Nanobody substitutions against a putative bacterial UDP-binding protein

The target is a putative UDP-binding protein from bacteria, possibly a single domain of it, and the binder is a nanobody (VHH) of 120 residues.

Target sequence: MINATVPLVLGIAYKRDIDDVRESPSVLVMELLRNWGADISYSDPHVQTFPVMREHSFDLSSVPLSPETLAQQDAVLLLTDHTHFDYEMIAEHASLLIDTRGVYRRLGITLPTA

Starting nanobody: DVQLVESGGGLVQAGGSLGLSCAASGTSANFDTVGWYRQAPGKQREMVATSFSERFPFYADSAKGRFTISRDNAKNTVYLQMNSLKPEDTAVYYCNYLDLEGGHGLDEYWGQGTQVTVSS

This is the structural model for those sequences.
């Protein structure tokens, strides 16, 4: 039995600041991570419950963000860069933060290197 | 047009090591995930090792502790170092690249495969 890797996905909407997950690359990444054996969760202020979809199925609801929830994750994956995220708090408390959108560079916040 | 070229496969005795590489050419696209899959005769293709970004690898139980995935983004190349090889590792190994920056979904690319044969 493999040990579960616990990634938290930030943002599952198709793009910034909307609640539409149709054709979202974030959802496709969530499926890949699940197939790879990850025990995933997500946080999205616009999508409180993962919607019923024909092609994608997750029994998940949005996780509220806190220093505790961020620190509990093996990785935090920023996939949709909603403006309402507290980017400084996320960077401070995530043990591994992967920014696919380049938002921290635009904010002038230097993330730890490997 | 993206082309993936695997190399490094071959015949090795049990307990030995091989290093595989897979270079992407034909574009300067950045790939969000890279990975290695394998397929033995009569079996389904299975994930061996993947890397989300540079820093978040996943390994199949059969590979954990023996195989190491790495990547060189400047060269668009992914590597698989395989140590302590066993006969059950015999398979065709395929590299896989995914690009999330496609307009309406994931762009997925596969290599043609390289044979790894581990003799007892």
């Amino acid at each position: 039995m493999i040990n579960a890797t616990v990634p938290l996905v930030l943002g599952i909407a198709y793009k910034r600041d909307i609640d539409d997950v149709r054709e979202s690359p974030s959802v496709l990444v969530m499926e890949l991570l699940r197939n790879w054996g990850a025990d995933i969760s997500y946080s999205d202020p616009h999508v409180q419950t993962f919607p019923v979809m024909r092609e994608h199925s997750f029994d998940l609801s949005s996780v509220p963000l806190s220093p505790e929830t961020l620190a509990q994750q093996d990785a935090v994956l920023l996939l949709t860069d909603h403006t309402h995220f507290d980017y400084e708090m996320i960077a401070e408390h995530a043990s591994l933060l992967i920014d696919t959108r380049g938002v921290y560079r635009r904010l002038g916040i230097t993330l730890p290197t490997a | 047009d993206v082309q993936l070229v695997e190399s490094g496969g071959g015949l090795v005795q049990a307990g030995g090591s091989l290093g595989l590489s897979c270079a992407a050419s034909g574009t300067s696209a950045n790939f969000d995930t890279v990975g290695w899959y394998r397929q033995a005769p009569g079996k389904q293709r299975e994930m061996v090792a993947t890397s989300f970004s540079e820093r978040f690898p996943f390994y199949a139980d059969s590979a954990k502790g023996r195989f190491t995935i790495s990547r060189d983004n400047a060269k668009n190349t992914v590597y698989l170092q395989m140590n302590s090889l066993k006969p059950e590792d015999t398979a065709v190994y395929y590299c896989n690249y995914l690009d999330l920056e496609g307009g309406h979904g994931l762009d997925e690319y596969w290599g043609q495969g390289t044979q790894v044969t581990v003799s007892s």

Numbering runs sequentially along each chain, with no antibody scheme. The target site includes helical residues V29, L33 and W36, strand residues P7, A75, L77, L96 and I98, and loops bearing Y14, K15, R16, T100 and R101. Every structure here, and every verdict on whether binding rises, falls or holds, is computed rather than measured. Each design is made from and compared with the current lead, initially the starting nanobody.

1. Problem: What does F58V do in the nanobody's CDR2? Solution: It brings a large predicted loss, and the start remains the current lead. F58 rests against target T5, L33, W36 and A38, whereas the valine design cannot be placed with confidence. Valine is hydrophobic but short, and probably cannot cover the surface that the flat ring does.

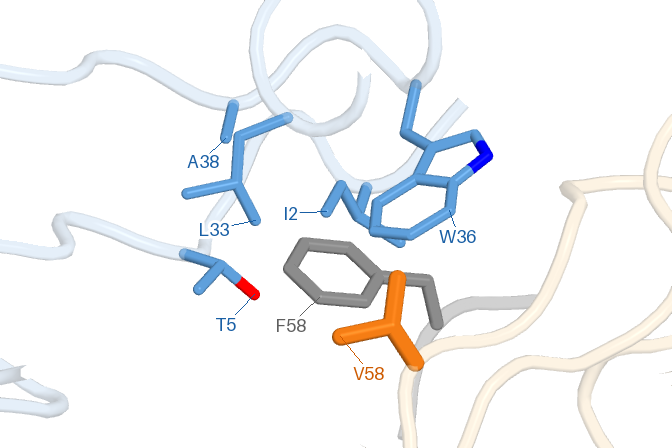
F58V beside target T5, L33, W36 and A38, with the old side chain gray, the new one orange and target residues blue. The close-ups each come from a single predicted structure, whose polar contacts are dashed; a bond that most other predictions lack is treated as absent in the text.

2. Problem: How does F58A fare at the same position? Solution: It is computed to be strongly unfavorable and is dropped. No reliable pose emerges. Alanine leaves only a methyl group to face target L33 and W36, which again suggests that this patch needs a large side chain.

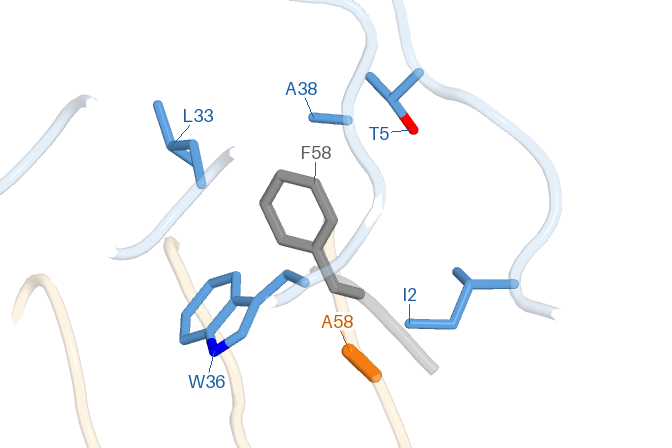
F58A with target T5, L33, W36 and A38.

3. Problem: What follows from L98F and L100F in CDR3? Solution: Predicted binding is about unchanged, so neither is kept. Binder L98 only grazes target L32, while F98 packs against it. F100 keeps the leucine's contact with target V29 and adds T100, and binder F52 reaches target W36. Larger rings touch more surface here without a net computed benefit.

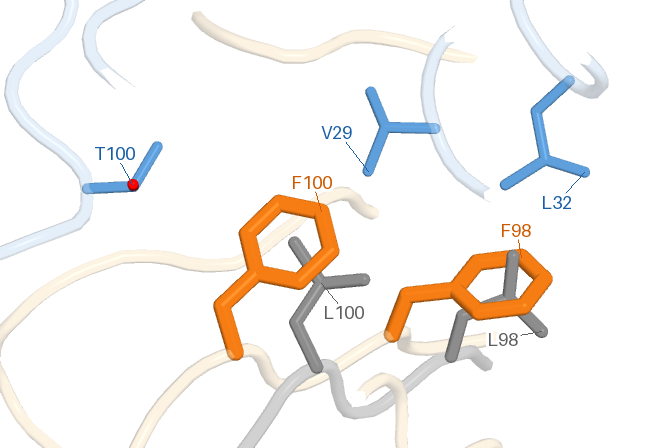
L98F and L100F with target V29, L32 and T100.

4. Problem: What happens with F52Q in CDR2 and L98A in CDR3? Solution: This design is expected to be a much weaker binder and is discarded. Binder F52 lies against target V29, I98 and T100, and binder L98 brushes target L32; afterward the pose is uncertain. A polar amide seems ill suited to this mostly hydrophobic surface, though L98A may contribute.

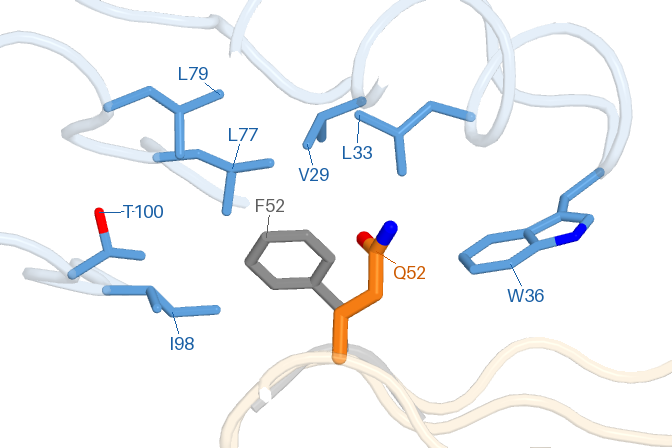
F52Q, laid onto the earlier pose, with target V29, L33, W36, L77 and I98.

5. Problem: How does CDR2 respond to F52H, F56G and F58Y? Solution: The predicted loss is large, and the current lead stands. Besides the contacts of F52 and F58, the change puts at stake the packing of binder F56 on target T5, P7, A75 and L96. No dependable pose remains. Removing one ring and making the others more polar plausibly erodes hydrophobic packing, but the blame cannot be divided.

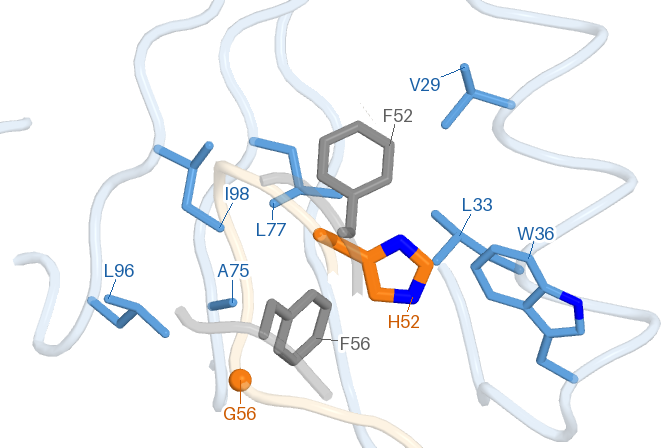
F52H and F56G, laid onto the earlier pose, with target V29, W36, A75, L96 and I98.

6. Problem: What is the effect of F58L with G103R in CDR3? Solution: The pair is computed to be highly unfavorable and is left behind. Binder G103 has no stable target contact beforehand, and the new design has no trustworthy pose. Leucine may be a poor stand-in for the ring against target W36, consistent with F58V and F58A, but the arginine could also be responsible.

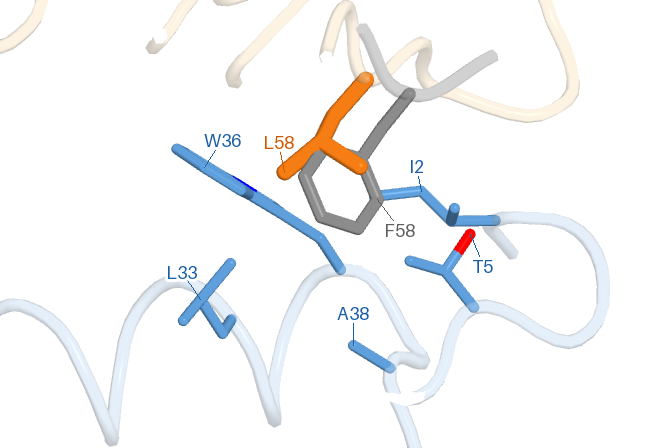
F58L with target T5, L33, W36 and A38.

7. Problem: What does L100P do in CDR3? Solution: A large loss is predicted, so leucine stays. Binder L100 packs against target V29, while the proline design has no well-defined placement. Proline has less reach, restricts the backbone and lacks an amide hydrogen, any of which might disturb the loop.

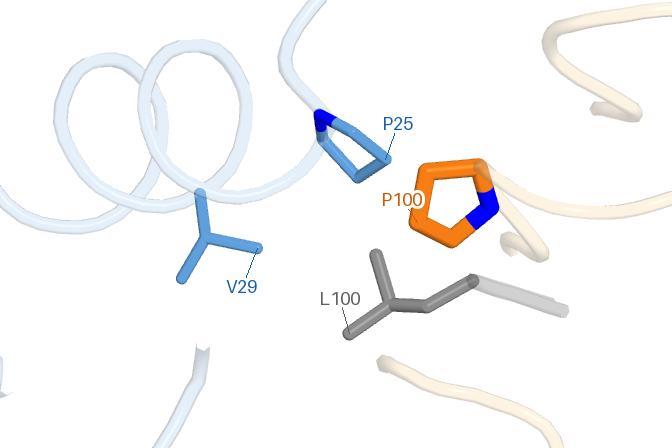
L100P, laid onto the earlier pose, with target P25 and V29.

8. Problem: How does P57V in CDR2 fare? Solution: It is computed to be favorable, and this design becomes the current lead. Binder P57 makes no lasting contact, and V57 merely grazes target N3. Binder F52 gains target W36, while binder T33 loses W36 and F56 loses target T5. The valine's own contact explains little; removing proline may let the neighboring F56 and F58 settle differently.

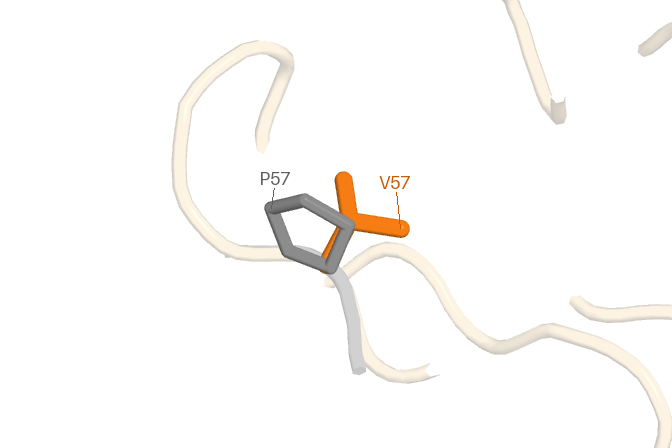
P57V, with no target residue near enough to draw.

9. Problem: What comes of F31Y in CDR1, E54P in CDR2 and L100F in CDR3? Solution: Together they give a predicted gain, and all are carried forward. Binder position 31 stays without steady contact, and position 54 still skims target A114. In the current lead, L100 touches target T100 and makes a backbone hydrogen bond to R101; F100 keeps both and adds packing on target V29, L79 and R101. Binder E101 engages target R101 and the G102 backbone, while binder L106 leaves target L28. The broader ring may help, but it is not isolated, and design 3 contains it without a predicted gain.

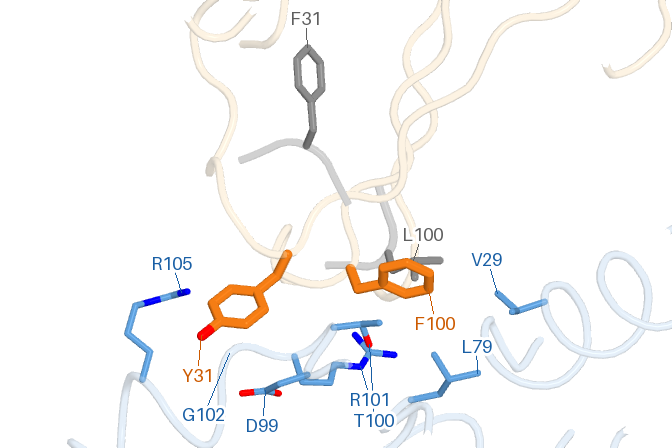
L100F and F31Y with target V29, L79, T100 and R101.

10. Problem: What do F52G and V57I do in CDR2? Solution: A far weaker binder is expected, and neither is retained. Binder F52 now sits among target V29, L33, W36 and L77, while V57 hardly touches target N3. The new pose is unresolved. Glycine would empty a hydrophobic recess, which seems likelier to matter than the added carbon at 57, although the two are not separated.

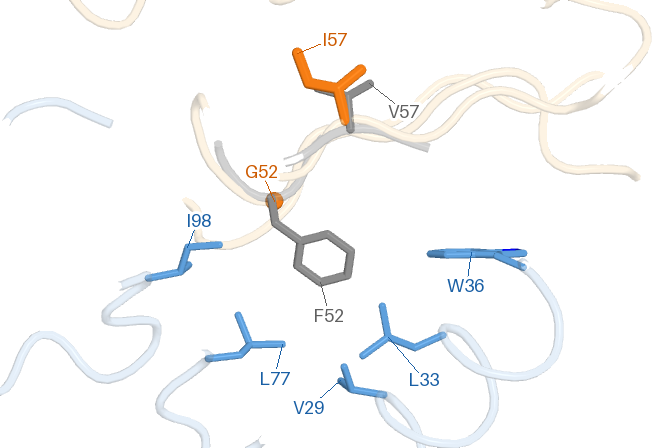
F52G and V57I, laid onto the earlier pose, with target V29, L33, W36 and L77.

11. Problem: What is the result of D99I in CDR3? Solution: This design is expected to be a stronger binder and becomes the current lead. Neither side chain steadily touches the target, so the effect appears indirect, perhaps through loop shape. Binder H104 gains packing on target Y14 and K15 and a backbone hydrogen bond to R101. Meanwhile, binder F100 loses its hydrogen bond to R101, and binder E101 loses its packing on R101 and its bond to target G102.

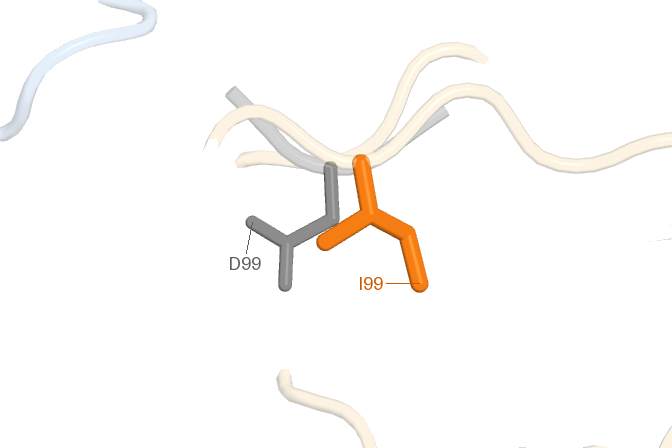
D99I, with no target residue close enough to show.

12. Problem: How do F52L in CDR2 and G103D in CDR3 fare? Solution: The pair is computed to be favorable, and both enter the current lead. L52 keeps target L77 but gives up the ring's contacts with V29, L33 and W36. Binder G103 only brushes target D81 and R101, whereas D103 forms a salt bridge with target R16. Binder G102 gains a backbone hydrogen bond to target R101 as H104 loses one, and binder F56 leaves target L77. The charge pairing may outweigh the reduced packing, though neither substitution is tested alone.

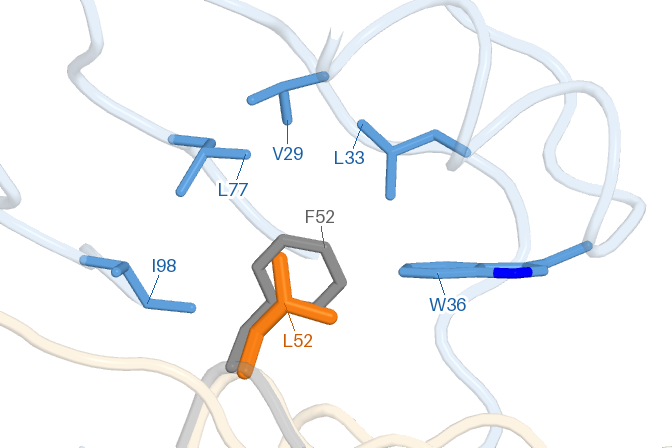
F52L with target V29, L33, W36, L77 and I98.

13. Problem: What happens with Y31W in CDR1 plus L52V and F58D in CDR2? Solution: There is a steep predicted loss, and the design is set aside. By now binder Y31 packs on target I98 and T100, L52 on L77, and F58 on L33, W36 and A38. The variant cannot be reliably positioned. Burying aspartate in the hydrophobic patch is a likely cost, though a bulkier 31 or shorter 52 could add to it.

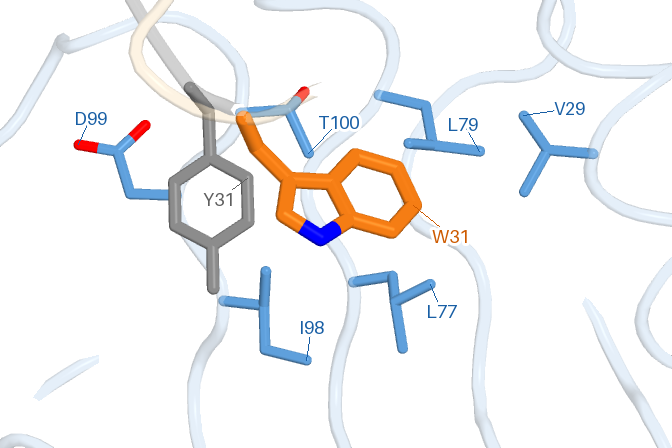
Y31W with target V29, L77, L79, I98 and T100.

14. Problem: What does F56L do in CDR2? Solution: It is computed to be roughly neutral, and the current lead keeps F56. The ring spans target A4, P7, A75, L96 and I98; leucine retains A4 and I98, and binder L52 picks up target W36. This position seems to tolerate a smaller hydrophobic side chain, perhaps because nearby packing compensates.

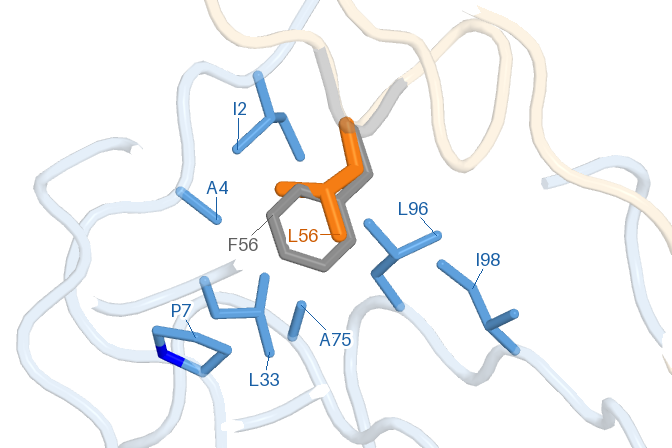
F56L with target A4, P7, A75, L96 and I98.

15. Problem: What follows from L52A in CDR2 and H104E in CDR3? Solution: They are computed to be very unfavorable and are not adopted. A52 loses target L77, and E104 loses the histidine's hydrogen bond to target Y14 and packing on Y14 and K15. The D103 salt bridge also goes, as do the backbone bonds from binder E101 and G102 to target R101. Binder T33 and L98 reach target W36, and R55 bonds to the target T113 backbone, apparently without making up for CDR3's lost grip.

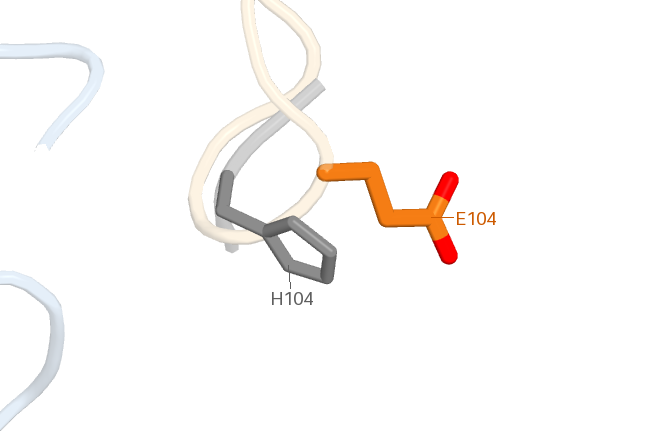
H104E, with the old binder laid onto the new pose and no target residue near enough to draw.

16. Problem: How do N30G in CDR1 and T50G in CDR2 fare? Solution: A weaker binder is expected, so the current lead is unchanged. Binder position 30 loses its packing on target R101, and position 50 slips from packing on target W36 to grazing it. Binder Y37 gains a hydrogen bond to W36, and L52 reaches target L33. The glycines may both remove useful surface and loosen the backbone.

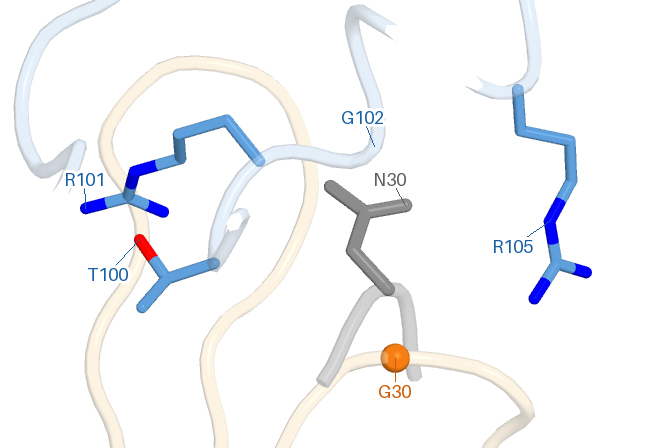
N30G with target T100, R101, G102 and R105.

17. Problem: What do F100L, E101D and D103Y do in CDR3? Solution: The result is a large predicted loss, and none is kept. L100 holds target T100 and gains P25 but loses V29, L79 and R101. Binder D101 lacks the backbone bond that E101 makes to target R101. Y103 trades the R16 salt bridge for hydrogen bonds to target Y14 and D81 and packing on K15 and R101, while binder H104 loses Y14 and K15. The tyrosine may displace the histidine, but the causes are entangled.

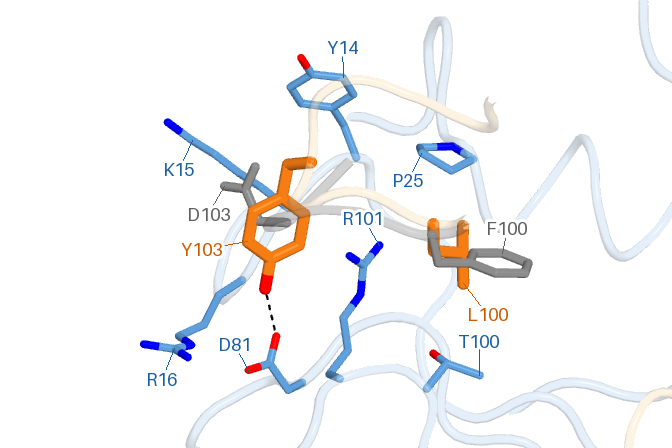
D103Y and F100L, with the old binder laid onto the new pose, near target Y14, K15, R16, P25, D81 and R101.

The best overall is design 12, which carries F31Y, F52L, E54P, P57V, D99I, L100F and G103D. It is expected to be a much stronger binder than the start, and its modelled interface is confident.

Final sequence: DVQLVESGGGLVQAGGSLGLSCAASGTSANYDTVGWYRQAPGKQREMVATSLSPRFVFYADSAKGRFTISRDNAKNTVYLQMNSLKPEDTAVYYCNYLIFEGDHGLDEYWGQGTQVTVSS

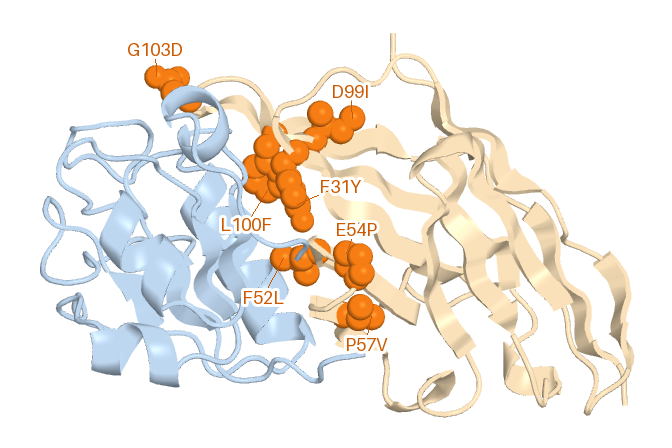
The final complex, with the target pale blue, the binder pale orange and side chains that differ from the start as orange spheres.

What does this target want from a binder? The predictions favor hydrophobic CDR2 side chains against its helix and strands. The clearest preference is F58, on target L33, W36 and A38, with binder M47 and T50 also covering W36. Position 56 accepts phenylalanine or leucine near target I98, and the same two side chains serve at 52, facing target L77. Binder S53 and R55 hydrogen-bond to the target A114 backbone, while N30 rests on target R101 and Y31 on I98 and T100.

In CDR3, the predictions favor a design with F100 against target V29, L79, T100 and R101, an acidic D103 paired with target R16, and H104 against target Y14 and K15. The backbone at binder E101, G102 and G105 hydrogen-bonds to target R101. Support for these side chains comes from combined substitutions, whereas V57 and I99 each give a predicted gain alone, despite little or no direct contact.

The predictions argue against small side chains at 58 and proline at 100. Less certainly, since other substitutions accompany them, they disfavor small or polar residues at 52, charge at 58, glycine at 30, 50 or 56, and replacing D103 or H104.